# Variants of an antibody Fv against an ArsR family regulator

The target was an ArsR family transcriptional regulator from Sphingomonadales: MDQDKAVAALAALAQETRLSVFRLLIKVGPDGMIAGAVADAMDVPPSTMSHHLAKLELAGLVTSWRTSRQIHYAADYAGMQALLTFLMADCCQGDPRACADLLSTIACDAVGEDEGACARSGAK

The starting Fv, with each chain numbered sequentially, was: VH: EVQLVQSGAEVKKPGSSVKVSCKASGYTGKAYTISWVRQAPGQGLEWMGEIIPGAGKTYYAQKFQGRVTITADESTSTAYMELSSLRSEDTAVYYCARSLDILDDGLAYWGQGTLVTVSS VL: NFMLTQPHSVSESPGKTVTISCTRSSGSIGGRSVQWYQQRPGSAPTTVIYRDDKRPSGVPDRFSGSIDSSSNSASLTISGLKTEDEADYYCQSAAILSPLLVFGGGTKLTVL

Every structure and every effect on binding described here was predicted by computation, and none was measured.

Mutant 1. Heavy p.Glu50Tyr in CDR-H2 was combined with light p.Gly27Ala in CDR-L1. The glutamate had formed a salt bridge with target Lys27, and the glycine had grazed target Thr105. The pair was predicted to be tolerated, and the starting design remained the incumbent. The tyrosine rested against target Lys27, whose backbone lost its hydrogen bond from heavy Tyr59, while the alanine brushed target Thr105 and Asp109. New packing may have offset the lost polar contacts, but neither change was tested alone.

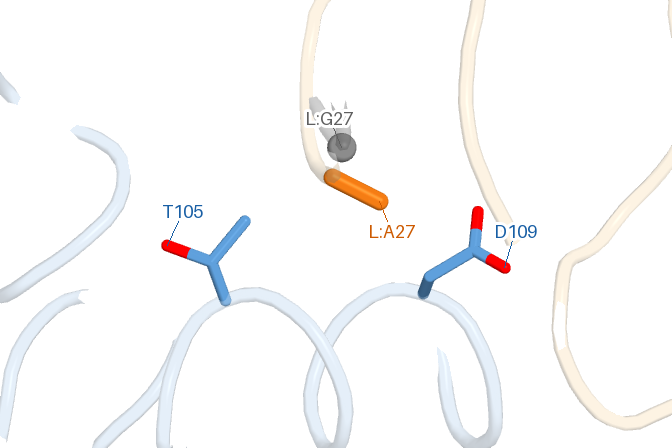
Light p.Gly27Ala is shown near target Thr105 and Asp109, with the old residue in gray, the new in orange and the target's residues in blue. Each close-up shows one of several predicted models, with close polar atoms joined by dashes; the discussion ignores those that don't recur across predictions.

Mutant 2. Light p.Ile96Val shortened a CDR-L3 residue that had made only faint contact with target Thr105 and Asp109. It scored about level with the incumbent and was not kept. The valine lay against target Asp109 and hydrogen-bonded to it through its own backbone. The extra carbon of isoleucine apparently mattered little.

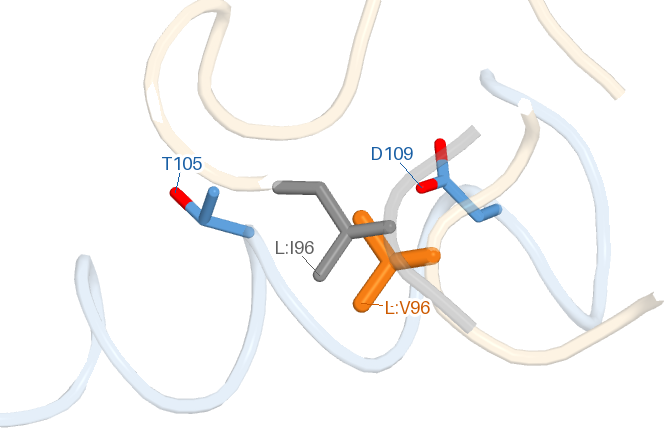
Light p.Ile96Val is shown with target Thr105 and Asp109.

Mutant 3. Light p.Gly27Ile put a branched side chain where the CDR-L1 glycine had skimmed target Thr105. Predicted binding was essentially unchanged, so the incumbent stayed. The isoleucine settled against target Thr105 and Asp109, which suggested that covering this polar patch with hydrocarbon offered little.

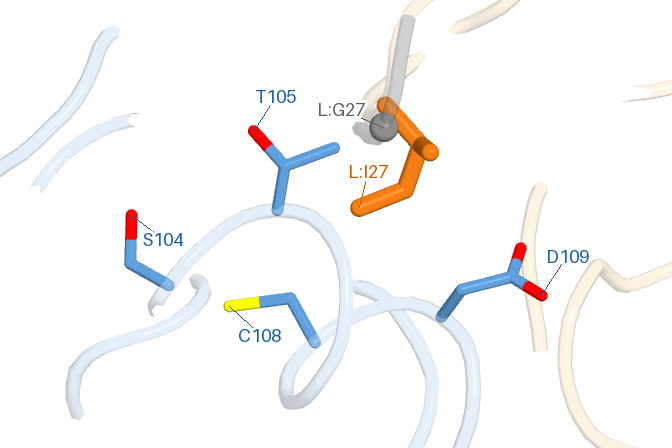
Light p.Gly27Ile appears beside target Ser104, Thr105, Cys108 and Asp109.

Mutant 4. Heavy p.Ala31Gly removed a methyl group in CDR-H1, where the alanine had leaned on target Ala41 and shared a backbone-to-backbone hydrogen bond with it. The change was predicted to be advantageous, and this mutant became the incumbent. Glycine kept the hydrogen bond and gave up the packing. The contacts alone did not explain the gain, although a smaller, more flexible residue may have eased a close backbone approach.

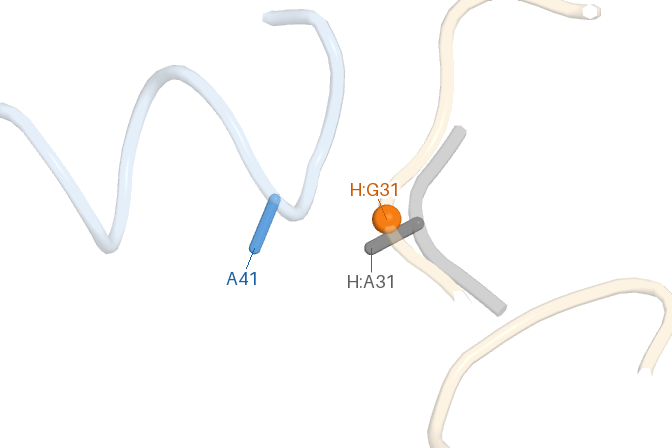
Heavy p.Ala31Gly is shown next to target Ala41.

Mutant 5. Light p.Ser98Ile and p.Pro99Val altered neighboring positions in CDR-L3. The serine had lacked any consistent contact with the target, and the proline had only just reached target Lys27. Together the changes were predicted to boost binding, and both were carried forward. The valine now sat against target Lys27, while the isoleucine grazed target Asp109. Packing along the hydrocarbon stem of the lysine, or freeing the loop from proline, could have helped, but neither change could be credited separately.

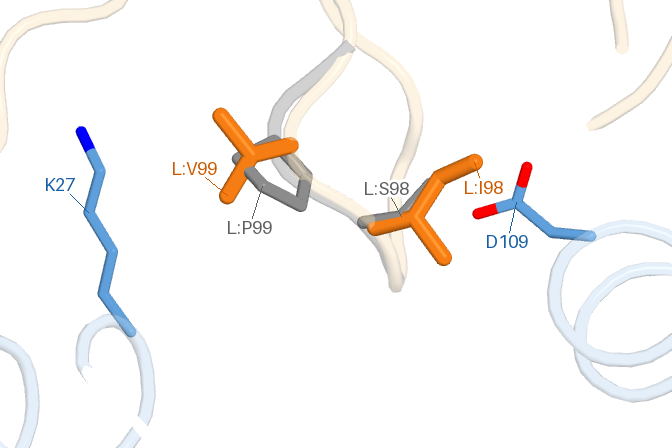
Light p.Ser98Ile and p.Pro99Val are shown with target Lys27 and Asp109.

Mutant 6. Heavy p.Lys57Leu replaced a CDR-H2 lysine that, in the incumbent, made glancing contact with target Val28. The mutant scored below the incumbent and was dropped. Leucine made fuller contact with target Val28, but nearby heavy Ala55 lost its packing against target Met33. The local gain may have come at the expense of the fit of the surrounding loop.

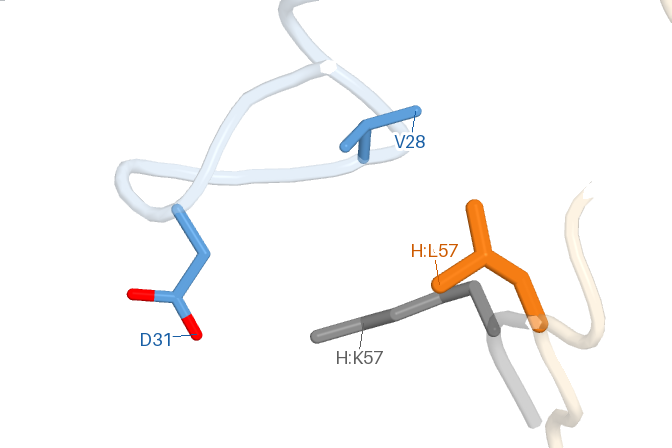
Heavy p.Lys57Leu appears with target Val28 and Asp31.

Mutant 7. Heavy p.Leu103Tyr introduced an aromatic ring in CDR-H3, where leucine had nestled against Ser20, Arg23 and Leu24 on a target helix. It was predicted to be severely damaging and was rejected. The complex could not be modelled with confidence, so no new contacts could be assigned. Tyrosine was plausibly too long and rigid for the space that leucine had filled.

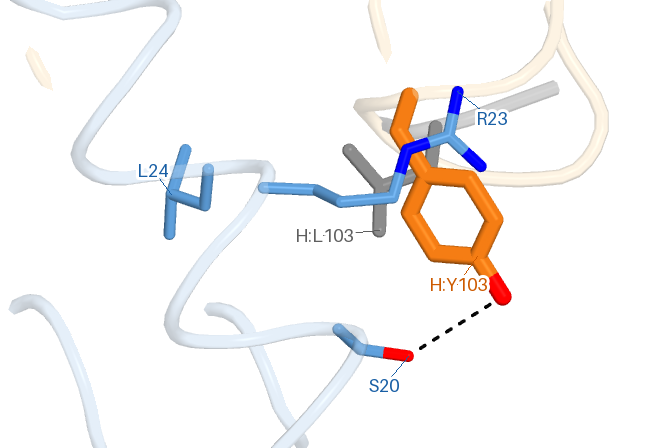
Heavy p.Leu103Tyr is shown with target Ser20, Arg23 and Leu24.

Mutant 8. Heavy p.Leu103Val placed a shorter side chain at the same site, where leucine had met target Ser20, Arg23 and Leu24. This was predicted to diminish binding, and leucine was retained. Valine still reached target Ser20 and Arg23 but missed Leu24, and heavy Gly31 lost its backbone hydrogen bond to target Ala41. Heavy Tyr27 gained packing and a hydrogen bond with target Asp43, and heavy Lys30 gained a salt bridge with target Glu16, yet these did not compensate. Taken with the tyrosine result, this suggested a site that needed the reach of leucine without added bulk.

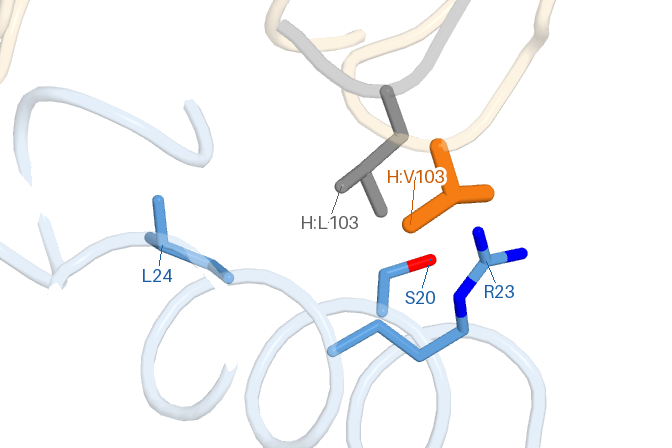
Heavy p.Leu103Val appears beside target Ser20, Arg23 and Leu24.

Mutant 9. Heavy p.Ile102Pro changed the adjacent CDR-H3 residue, which had lain against target Leu24 and hydrogen-bonded through its backbone to target Lys27. Proline was predicted to be tolerated, though it did not displace the incumbent. The hydrogen bond survived and the packing disappeared. Either the backbone mattered more than the side chain here, or a stiffer loop made up for the lost contact.

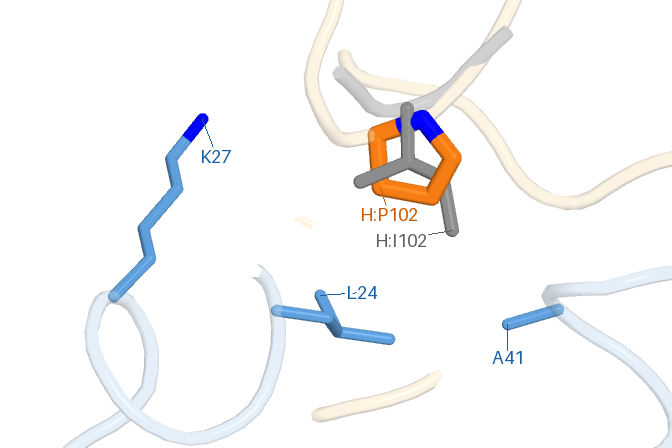
Heavy p.Ile102Pro is shown among target Leu24, Lys27 and Ala41.

Mutant 10. Heavy p.Gly31Tyr in CDR-H1 came with light p.Ile96Asn in CDR-L3. The glycine had been hydrogen-bonded to target Ala41, backbone to backbone, and the isoleucine had engaged target Asp109 through packing and a backbone hydrogen bond. The pair was predicted to impair binding greatly, and neither change was kept. Tyrosine pressed against target Ala41 without the hydrogen bond, and heavy Ala55 parted from target Met33. Asparagine preserved the contacts with target Asp109 and added further hydrogen bonding. Crowding by the tyrosine seemed the likelier cause, consistent with the earlier preference for glycine over alanine, but it was not isolated.

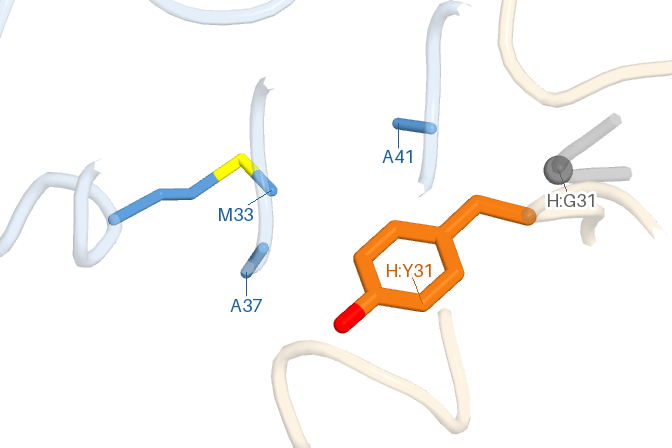
Heavy p.Gly31Tyr is shown with target Met33, Ala37 and Ala41.

Mutant 11. Light p.Gly27His brought an imidazole ring to the CDR-L1 position where glycine had lightly brushed target Thr105. The mutant scored on a par with the incumbent and was set aside. Histidine rested on target Thr105, and the Fv shifted on the target. Light Leu97 gained packing with target Cys108 and lost it with target Ala110, while light Ile96 lost its backbone hydrogen bond to target Asp109. Along with the alanine and isoleucine mutants, this pointed to a permissive position.

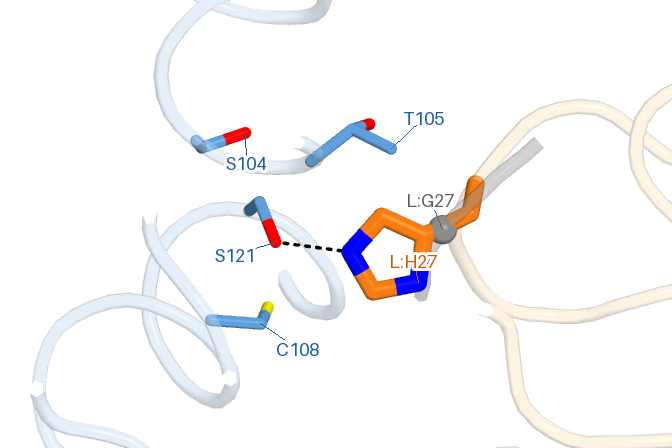
Light p.Gly27His appears with target Ser104, Thr105, Cys108 and Ser121.

Mutant 12. Light p.Ile98Asn made a CDR-L3 side chain polar where isoleucine had grazed target Asp109. The change was predicted to be neutral, and isoleucine stayed. Asparagine made only marginal contact, with target Ala110. This hinted that the benefit in mutant 5 had not depended on a hydrophobic residue at light position 98.

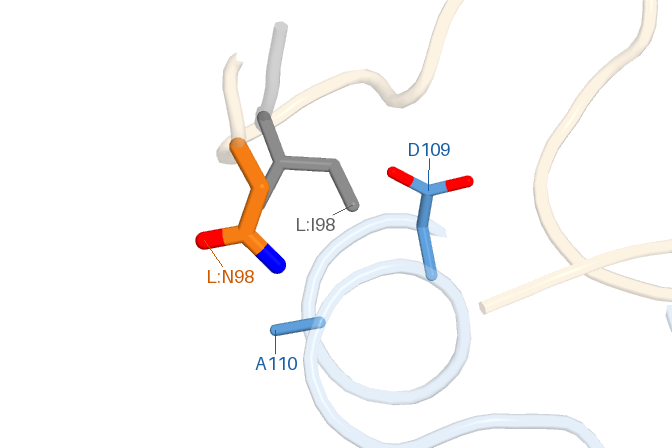
Light p.Ile98Asn is shown near target Asp109 and Ala110.

Mutant 13. Heavy p.Ile52Glu put a negative charge in CDR-H2, where isoleucine had lain alongside target Lys27. It was predicted to be damaging and was discarded. Glutamate formed no salt bridge with that lysine and merely skimmed target Leu24, while heavy Ala55 lost its contact with target Met33. The position probably called for nonpolar packing, with a carboxylate costly to strip of water despite the positive charge nearby.

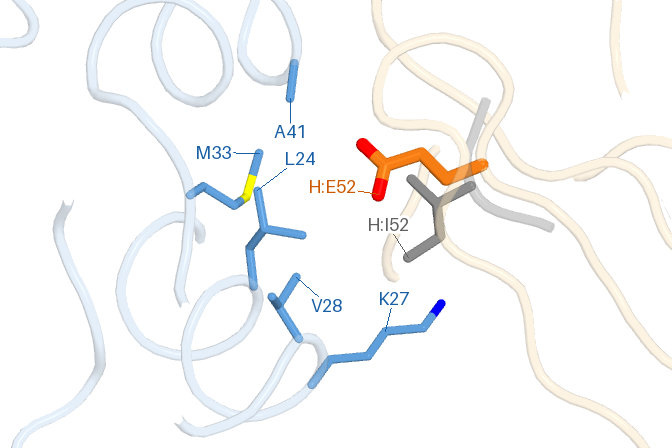
Heavy p.Ile52Glu appears among target Leu24, Lys27, Val28, Met33 and Ala41.

Mutant 14. Heavy p.Gly29Lys added a long, positive side chain in CDR-H1, where glycine had been in slight contact with target Asp40 and Asp43. It scored neither clearly above nor below the incumbent, which stood. Lysine lay against target Asp43 without forming a salt bridge, so proximity to acidic residues was apparently not enough to help.

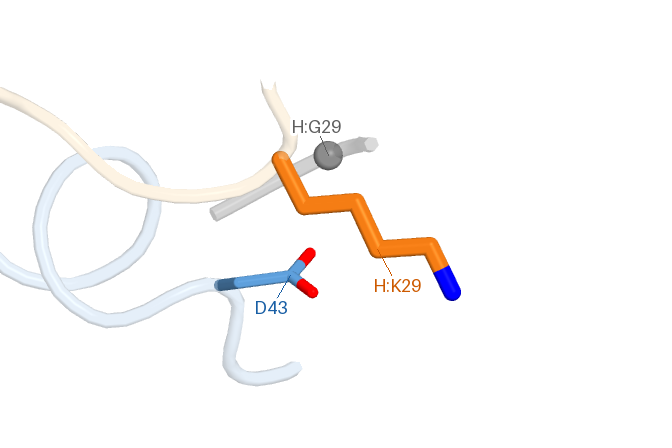
Heavy p.Gly29Lys is shown beside target Asp43.

Mutant 15. Heavy p.Gly54Val added a small branched side chain in CDR-H2, where glycine had scarcely reached target Ala37. The change was predicted to improve binding by a large margin, and the mutant became the incumbent. Valine fitted against Ala37 and Ala41, a turn apart on a target helix, and heavy Lys30 gained packing and a salt bridge with target Asp40. The backbone hydrogen bonds from heavy Gly31 to target Ala41 and from heavy Ile102 to target Lys27 were lost. Filling the nonpolar space over the small alanines, together with the new salt bridge, probably outweighed those losses.

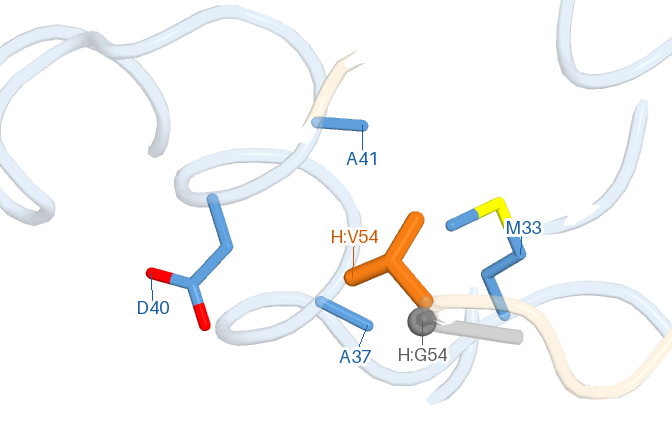
Heavy p.Gly54Val is shown with target Met33, Ala37, Asp40 and Ala41.

The best design overall carried heavy p.Ala31Gly and p.Gly54Val with light p.Ser98Ile and p.Pro99Val. It scored far above the starting design, and its interface was predicted with confidence.

Its sequence was: VH: EVQLVQSGAEVKKPGSSVKVSCKASGYTGKGYTISWVRQAPGQGLEWMGEIIPVAGKTYYAQKFQGRVTITADESTSTAYMELSSLRSEDTAVYYCARSLDILDDGLAYWGQGTLVTVSS VL: NFMLTQPHSVSESPGKTVTISCTRSSGSIGGRSVQWYQQRPGSAPTTVIYRDDKRPSGVPDRFSGSIDSSSNSASLTISGLKTEDEADYYCQSAAILIVLLVFGGGTKLTVL

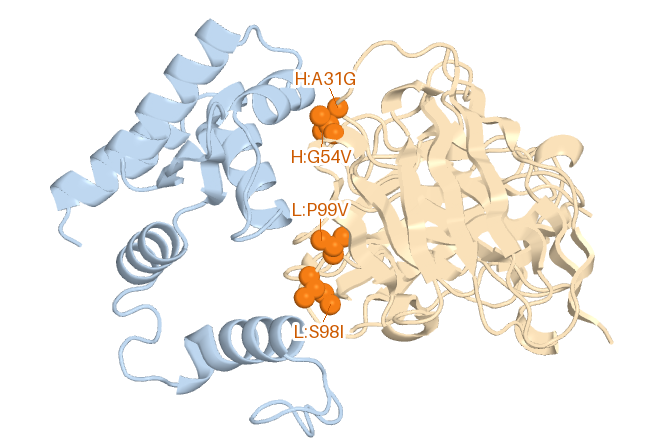
The whole final complex is shown with the target in pale blue, the Fv in pale orange and the side chains that differ from the start as orange spheres.

Against this target, the predictions favored aliphatic side chains of the right size on the helical surfaces. The clearest cases were heavy Val54 over target Ala37 and Ala41, and heavy Leu103 against target Ser20, Arg23 and Leu24. Target Lys27 was a hub, flanked by heavy Ile52, heavy Tyr59 and light Val99 and paired in charge with heavy Glu50, although that salt bridge did not appear indispensable. Heavy Lys30 paired with target Asp40, while light Ile96 and Leu97 together covered target Ile106, Asp109 and Ala110.

The predictions also favored glycine at heavy position 31, and lysine over leucine at heavy position 57. They were largely indifferent to the changes tried at light positions 27 and 98 once light Val99 was in place, and at heavy positions 29 and 102. They argued against tyrosine or valine at heavy position 103, an acidic residue at heavy position 52 and, less certainly, bulk at heavy position 31. They likewise suggested avoiding changes that pulled heavy Ala55 away from target Met33, since every mutant that lost this contact scored below its incumbent.